The site on the ECF RNA polymerase sigma factor SigW, from Planctomycetota, poses a problem of mixed chemistry. Its helices display nonpolar side chains among many arginines, so a binder must cover greasy surface while accommodating charge.

Target sequence: MEDSQLVQLVLAAQGGDRDAFGSLVVQFESTVYAIVMKRLRNHAEASEVTQDVFIQAMRKLSQLNAPERFGGWLRQIAVRMSINRAVRRPNECIQSPDTFVVLDDEPENPLDKLLESERATELRGRLEQLGEVDRETLISFYFKGQSLKEMSHEFDRPIGTIKRRLHTARNRLREALLDLQSV

Starting minibinder, 63 residues: DDDDDDDDEDLSEELREFMAKLKPKFRKVYSKYIPGIEEFSDEEVEDMIIKATLQYFGGYFPQ

All structures and binding effects described here are computed, not measured. Mutations are always in the binder, and each candidate is built from and compared with the best design so far.

## Candidate 1

What happens with D to E at position 1 and Y to R at position 56? Binder D1 has no lasting contact, while Y56, in helix 3, touches target N109, L111 and A120 and hydrogen-bonds to D112.

Result: The candidate is expected to be a stronger binder, and both mutations are kept. R56 forms a salt bridge with target D112, and its backbone hydrogen-bonds to target R124. These probably outweigh repulsion between the two arginines.

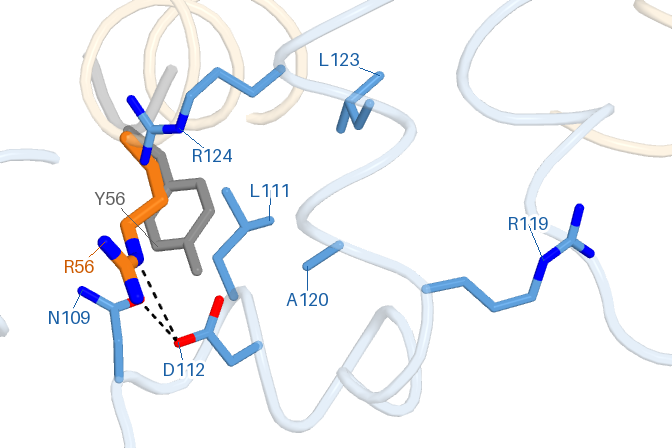
Y to R at position 56 near target L111, D112 and R124, with the old side chain gray, the new one orange and target residues blue. Only one of the repeated predictions is pictured each time, with dashes for its possible hydrogen bonds; only those that persist from model to model count as bonds in the text.

## Candidate 2

Binder D8 makes no steady contact, and M48 rests on target I83 and V87. What follows from D to E at position 8 and M to A at position 48?

Result: The pair is predicted to destabilize the complex and is dropped. A48 hardly reaches either target residue, so lost nonpolar packing is a plausible cause.

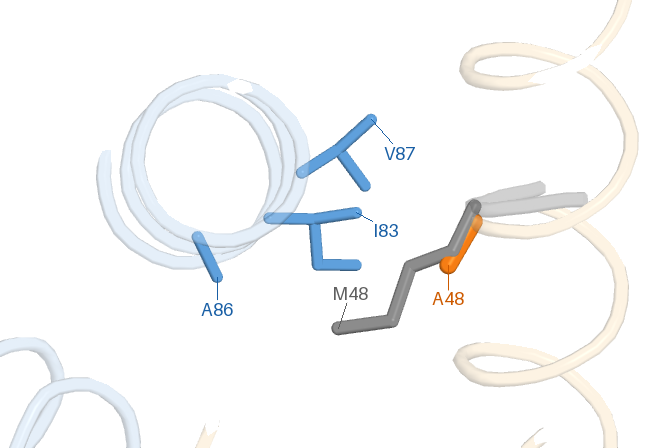
M to A at position 48, beside target I83 and V87.

## Candidate 3

In binder helix 2, L15 meets target R174, E175 and L178, F18 meets target L177, L178 and Q181, and Y30 covers target P90 and P110. How do L to E at position 15, F to R at position 18 and Y to K at position 30 fare?

Result: This candidate scores far below the best design so far. No reliable pose emerges, so its contacts are unknown. Charges probably suit these largely nonpolar patches poorly, since burying them means stripping away water.

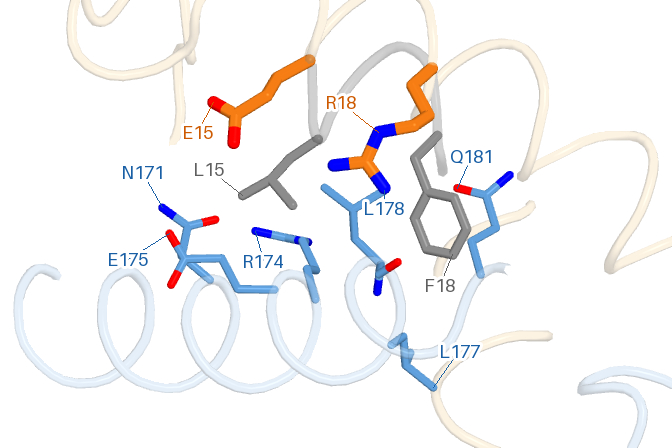
L to E at position 15 and F to R at position 18, laid onto the earlier pose near target R174, L177 and L178.

## Candidate 4

Binder E46 pairs with target R174, and F61 lies against target R135, L138, I139 and F143. What do E to D at position 46 and F to Y at position 61 do?

Result: They are expected to reduce affinity and are not kept. D46 retains the salt bridge, but Y61 leaves its patch and only grazes target N91. The added hydroxyl may be unwelcome on that mostly nonpolar patch.

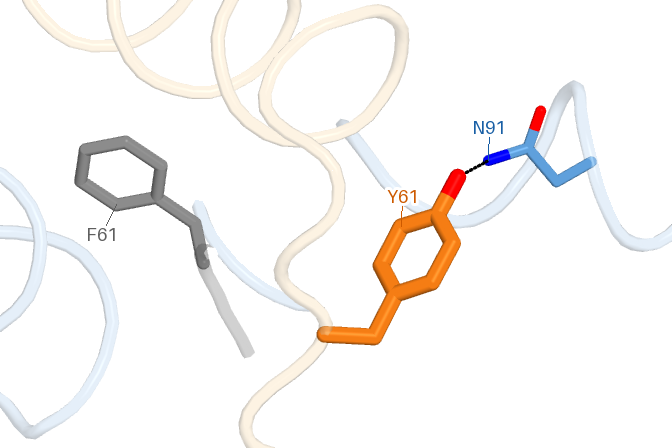
F to Y at position 61 near target N91, with the old binder laid onto the new pose.

## Candidate 5

Binder F40 touches target R39, S82 and I83, and M48 touches target I83 and V87. Binder K51 lies on target F143 and hydrogen-bonds to N84 and the Y142 backbone. What comes of F to W at position 40, M to A at position 48 and K to M at position 51?

Result: The combination is predicted to stabilize the complex, and all three carry forward. W40 covers target R39, I83 and A86, M51 fits against target I83, N84 and Y142, and A48 makes little contact. The larger ring and uncharged chain may compensate for the alanine, which also appears in the lower-scoring candidate 2, but no mutation can be credited alone.

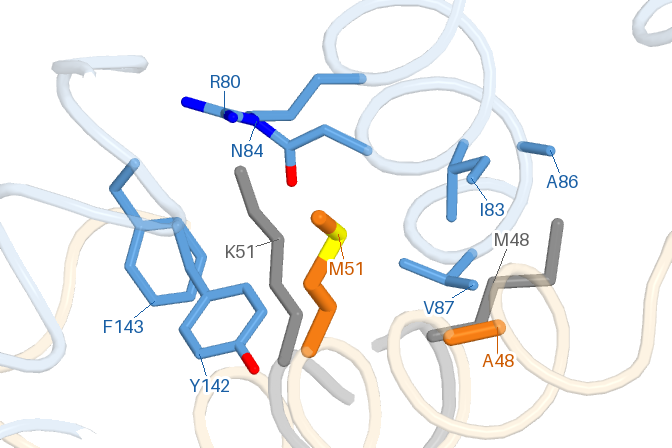
K to M at position 51 and M to A at position 48, among target I83, N84, V87 and Y142.

## Candidate 6

Binder E44 pairs with target R39 and touches I83, while binder Q55 hydrogen-bonds to target N84 and touches R88 and F143. How do E to D at position 44 and Q to M at position 55 compare?

Result: The candidate scores above the best design so far and replaces it. D44 keeps both contacts, and M55 nestles among target N84, V87, R88 and F143. Nonpolar packing here may be worth more than the lost hydrogen bond, though the shorter acid could also contribute.

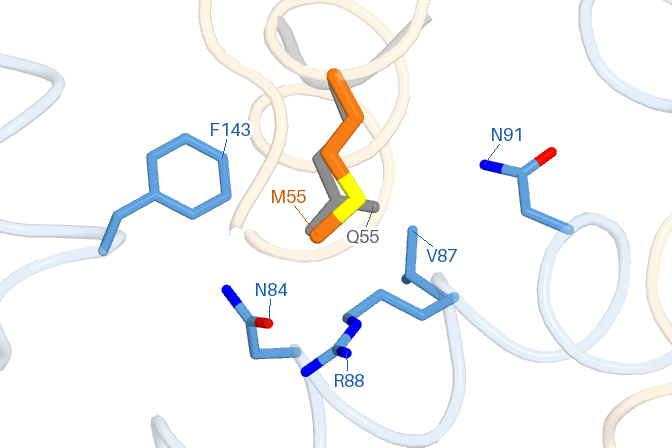
Q to M at position 55, with target N84, V87, R88 and F143.

## Candidate 7

What about K to V at position 25 and I to T at position 49? Binder K25 leans on target L114, and I49 just brushes target L177.

Result: A weaker binder is expected, so neither stays. V25 still reaches target L114, but binder L22 and F26 lose it, and T49 has no lasting contact. Valine and threonine both favor helices poorly and may disturb the surrounding packing.

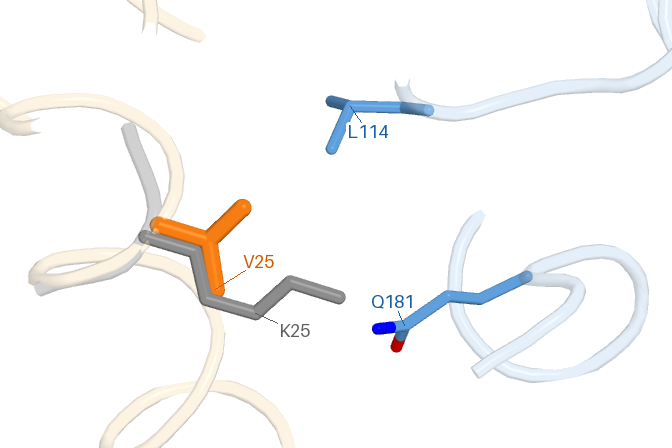
K to V at position 25, near target L114 and Q181.

## Candidate 8

Binder K25 and F26 share target L114, while F57 sits among target L111, L115, A120 and L123. What follows from K to I at position 25, F to Y at position 26 and F to W at position 57?

Result: The set is predicted to destabilize the complex greatly and is discarded. I25 stays on target L114, Y26 moves to target L111, and W57 adds target R124 to the old contacts. These modest changes do not explain so large a loss.

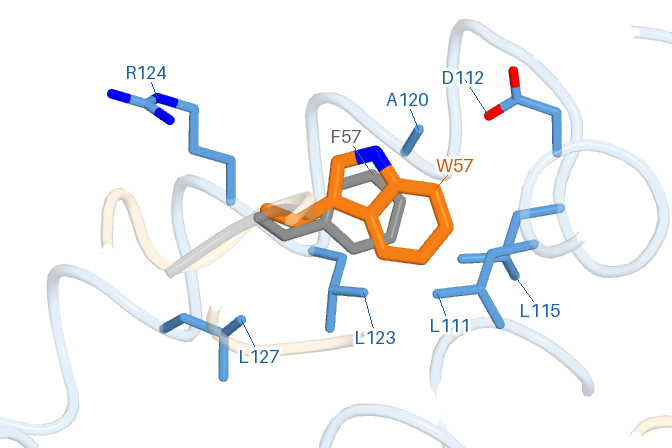
F to W at position 57, among target L111, L115, L123 and R124.

## Candidate 9

Binder Y30 covers target P90 and P110, and F57 occupies the leucine-rich pocket just described. What do Y to F at position 30 and F to Y at position 57 do?

Result: The candidate scores about level with the best design so far, which stands. F30 adds target L111, while Y57 adds target R124 and hydrogen bonds to D112. Those bonds may merely repay the cost of removing the hydroxyl from water.

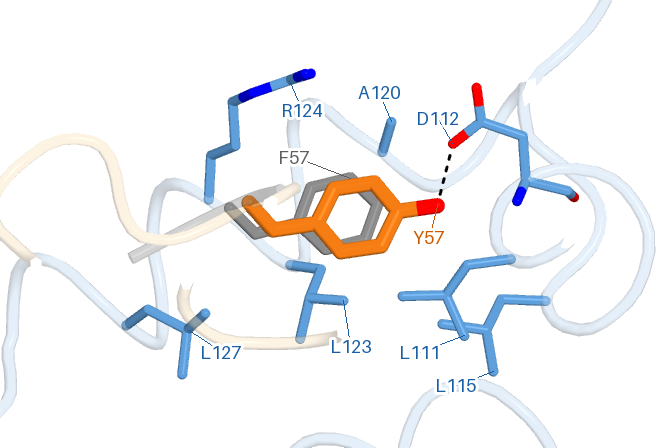
F to Y at position 57, with target L111, D112 and R124.

## Candidate 10

Binder D7 touches target H167, and the loop residue G36 skims target R41. How do D to S at position 7 and G to D at position 36 fare?

Result: Affinity is expected to fall, and both are dropped. D36 gains a salt bridge to target R41, while S7 loses target H167. An exposed ion pair may not make up for that contact or for glycine's flexibility.

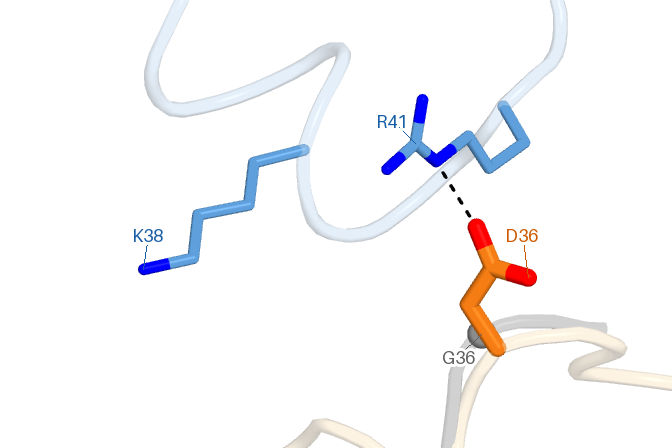
G to D at position 36, near target K38 and R41.

## Candidate 11

Binder Y33 lies on target P90 and P110, its backbone hydrogen-bonded to target R89, and W40 covers target R39, I83 and A86. What happens with Y to L at position 33 and W to H at position 40?

Result: This is expected to be a much weaker binder and is set aside. The pose shifts, L33 only grazes target A86, and H40 retains just target R39. Losing two broad aromatic surfaces probably loosens this region.

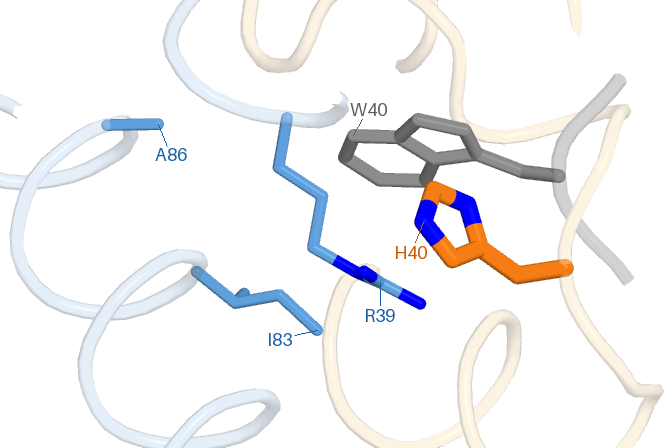
W to H at position 40, with target R39, I83 and A86.

## Candidate 12

Binder E39 pairs with target R41, and A48 scarcely reaches target I83 and V87. What comes of E to D at position 39 and A to G at position 48?

Result: Predicted affinity is essentially unchanged, and neither is adopted. D39 preserves the salt bridge and G48 remains marginal, so apparently little is given up.

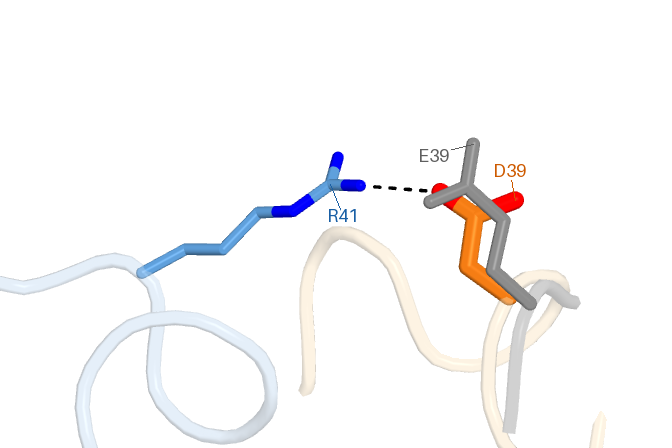
E to D at position 39, beside target R41.

## Candidate 13

Binder D44 pairs with target R39 and touches I83, while binder F57 contacts target L111, L115, A120 and L123. What about D to N at position 44 and F to I at position 57?

Result: The candidate scores below the best design so far. N44 trades the salt bridge for a hydrogen bond, and I57 contacts target L123, R124 and L127, abandoning the rest of the pocket. Either the missing charge or the missing ring could be responsible.

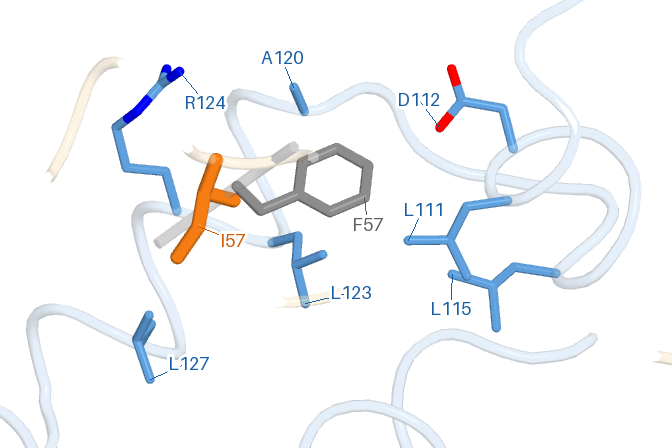
F to I at position 57, among target L111, L115, L123 and L127.

## Candidate 14

Binder I34 touches target A86, E39 pairs with target R41, and F61 by now has no steady contact. What follows from I to W at position 34, E to S at position 39 and F to S at position 61?

Result: The mutations are expected to reduce affinity sharply and are discarded. W34 presses against target L40, R85 and A86, hydrogen-bonding to the A86 backbone, while S61 stays free. The salt bridge disappears, as does the bond from binder Y33 to target R89. The bulky ring may distort the loop, compounding the lost charge.

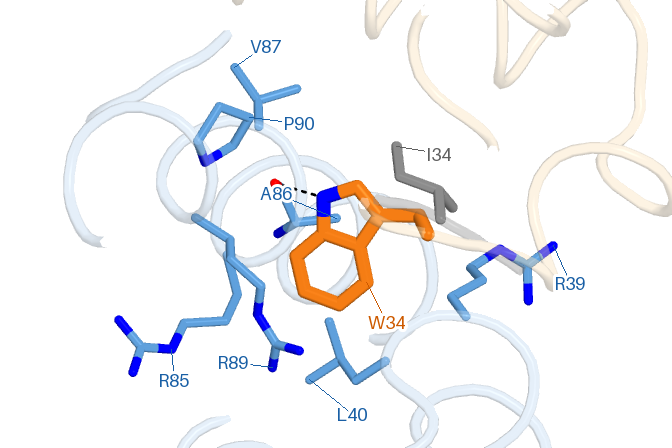
I to W at position 34, near target L40, R85, A86 and R89.

## Candidate 15

Binder G36 skims target R41, with which binder E39 pairs, and M51 spans target R80, I83, N84, Y142 and F143. How do G to I at position 36, E to Y at position 39 and M to T at position 51 fare?

Result: They are predicted to destabilize the complex, and none is kept. I36 meets target R41, Y39 has no lasting contact, and T51 reaches only target N84 and V87. The lost salt bridge and threonine's short reach are both likely costs.

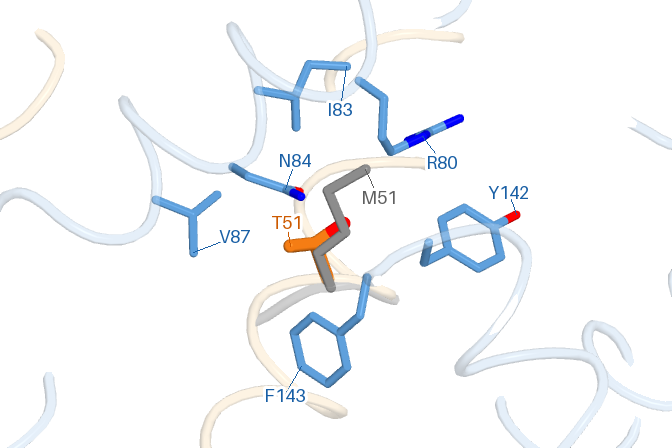
M to T at position 51, with target N84, V87, Y142 and F143.

## Candidate 16

Neither D2 nor D4 of the binder holds a target contact. What do D to R at position 2 and D to E at position 4 do?

Result: The candidate scores about the same and is not adopted. Both new residues also stay clear of the target, which probably explains the indifference.

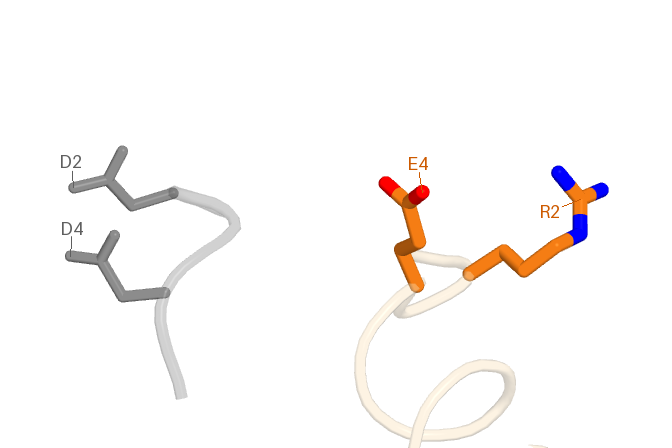
D to R at position 2 and D to E at position 4, with the old binder laid onto the new pose and no target residue close enough to draw.

## Candidate 17

Binder L11 brushes target N171, R56 engages target N109, L111, D112 and R124, and F61 has no steady partner. What happens with L to M at position 11, R to K at position 56 and F to Y at position 61?

Result: Binding is expected to stay about the same, and the best design so far stands. M11 reaches target R174, and K56 keeps the salt bridge to target D112, suggesting that either positive residue serves. Y61 stays free, and unlike in candidate 4, there is no packing at this position to lose.

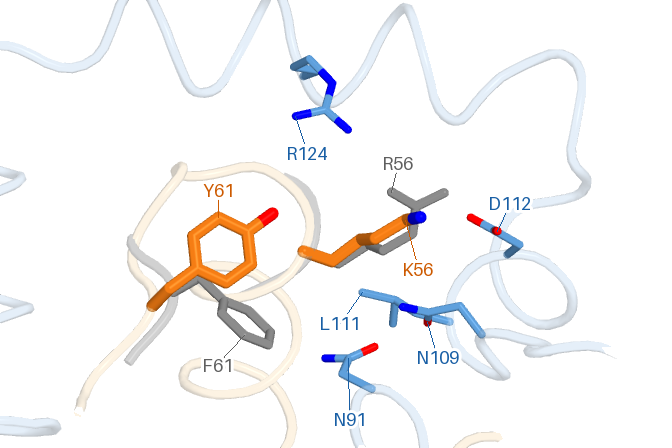
R to K at position 56 and F to Y at position 61, with target N91, D112 and R124.

## What the predictions favor

The best design overall is candidate 6, which scores far above the start. It carries D to E at position 1, F to W at position 40, E to D at position 44, M to A at position 48, K to M at position 51, Q to M at position 55 and Y to R at position 56.

Final sequence: EDDDDDDDEDLSEELREFMAKLKPKFRKVYSKYIPGIEEWSDEDVEDAIIMATLMRFGGYFPQ

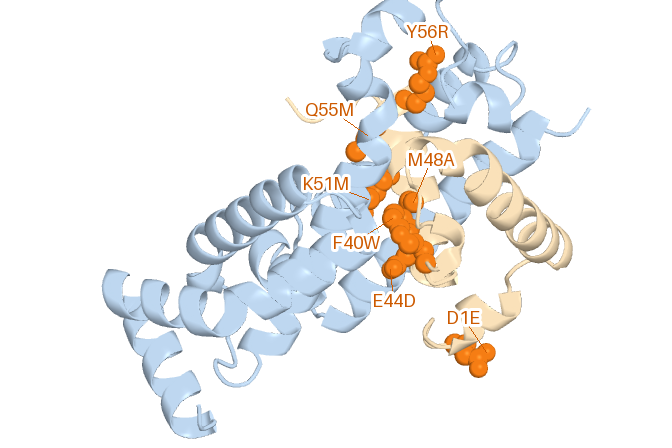
The final complex, with the target pale blue, the binder pale orange and side chains that differ from the start as orange spheres.

Because mutations come in groups, preferences at single positions are inferences. In binder helix 3, the predictions favor methionines at 51 and 55 against target N84 and F143, alongside the untested nonpolar contacts of binder I50 and L54. They also favor a positive residue at 56 for target D112, and phenylalanine or tyrosine at 57 in the leucine-rich pocket. In binder helix 2 and the following loop, they favor nonpolar residues at 15 and 18 and aromatic rings at 30, 33 and 40. Acids at binder positions 39, 44 and 46 complement target R41, R39 and R174, respectively.

The predictions argue against charging the nonpolar face of helix 2, disturbing the packing around target L114, enlarging binder residues 34 or 36, shrinking those at 33, 40, 51 or 57, or removing the acids that pair with target arginines.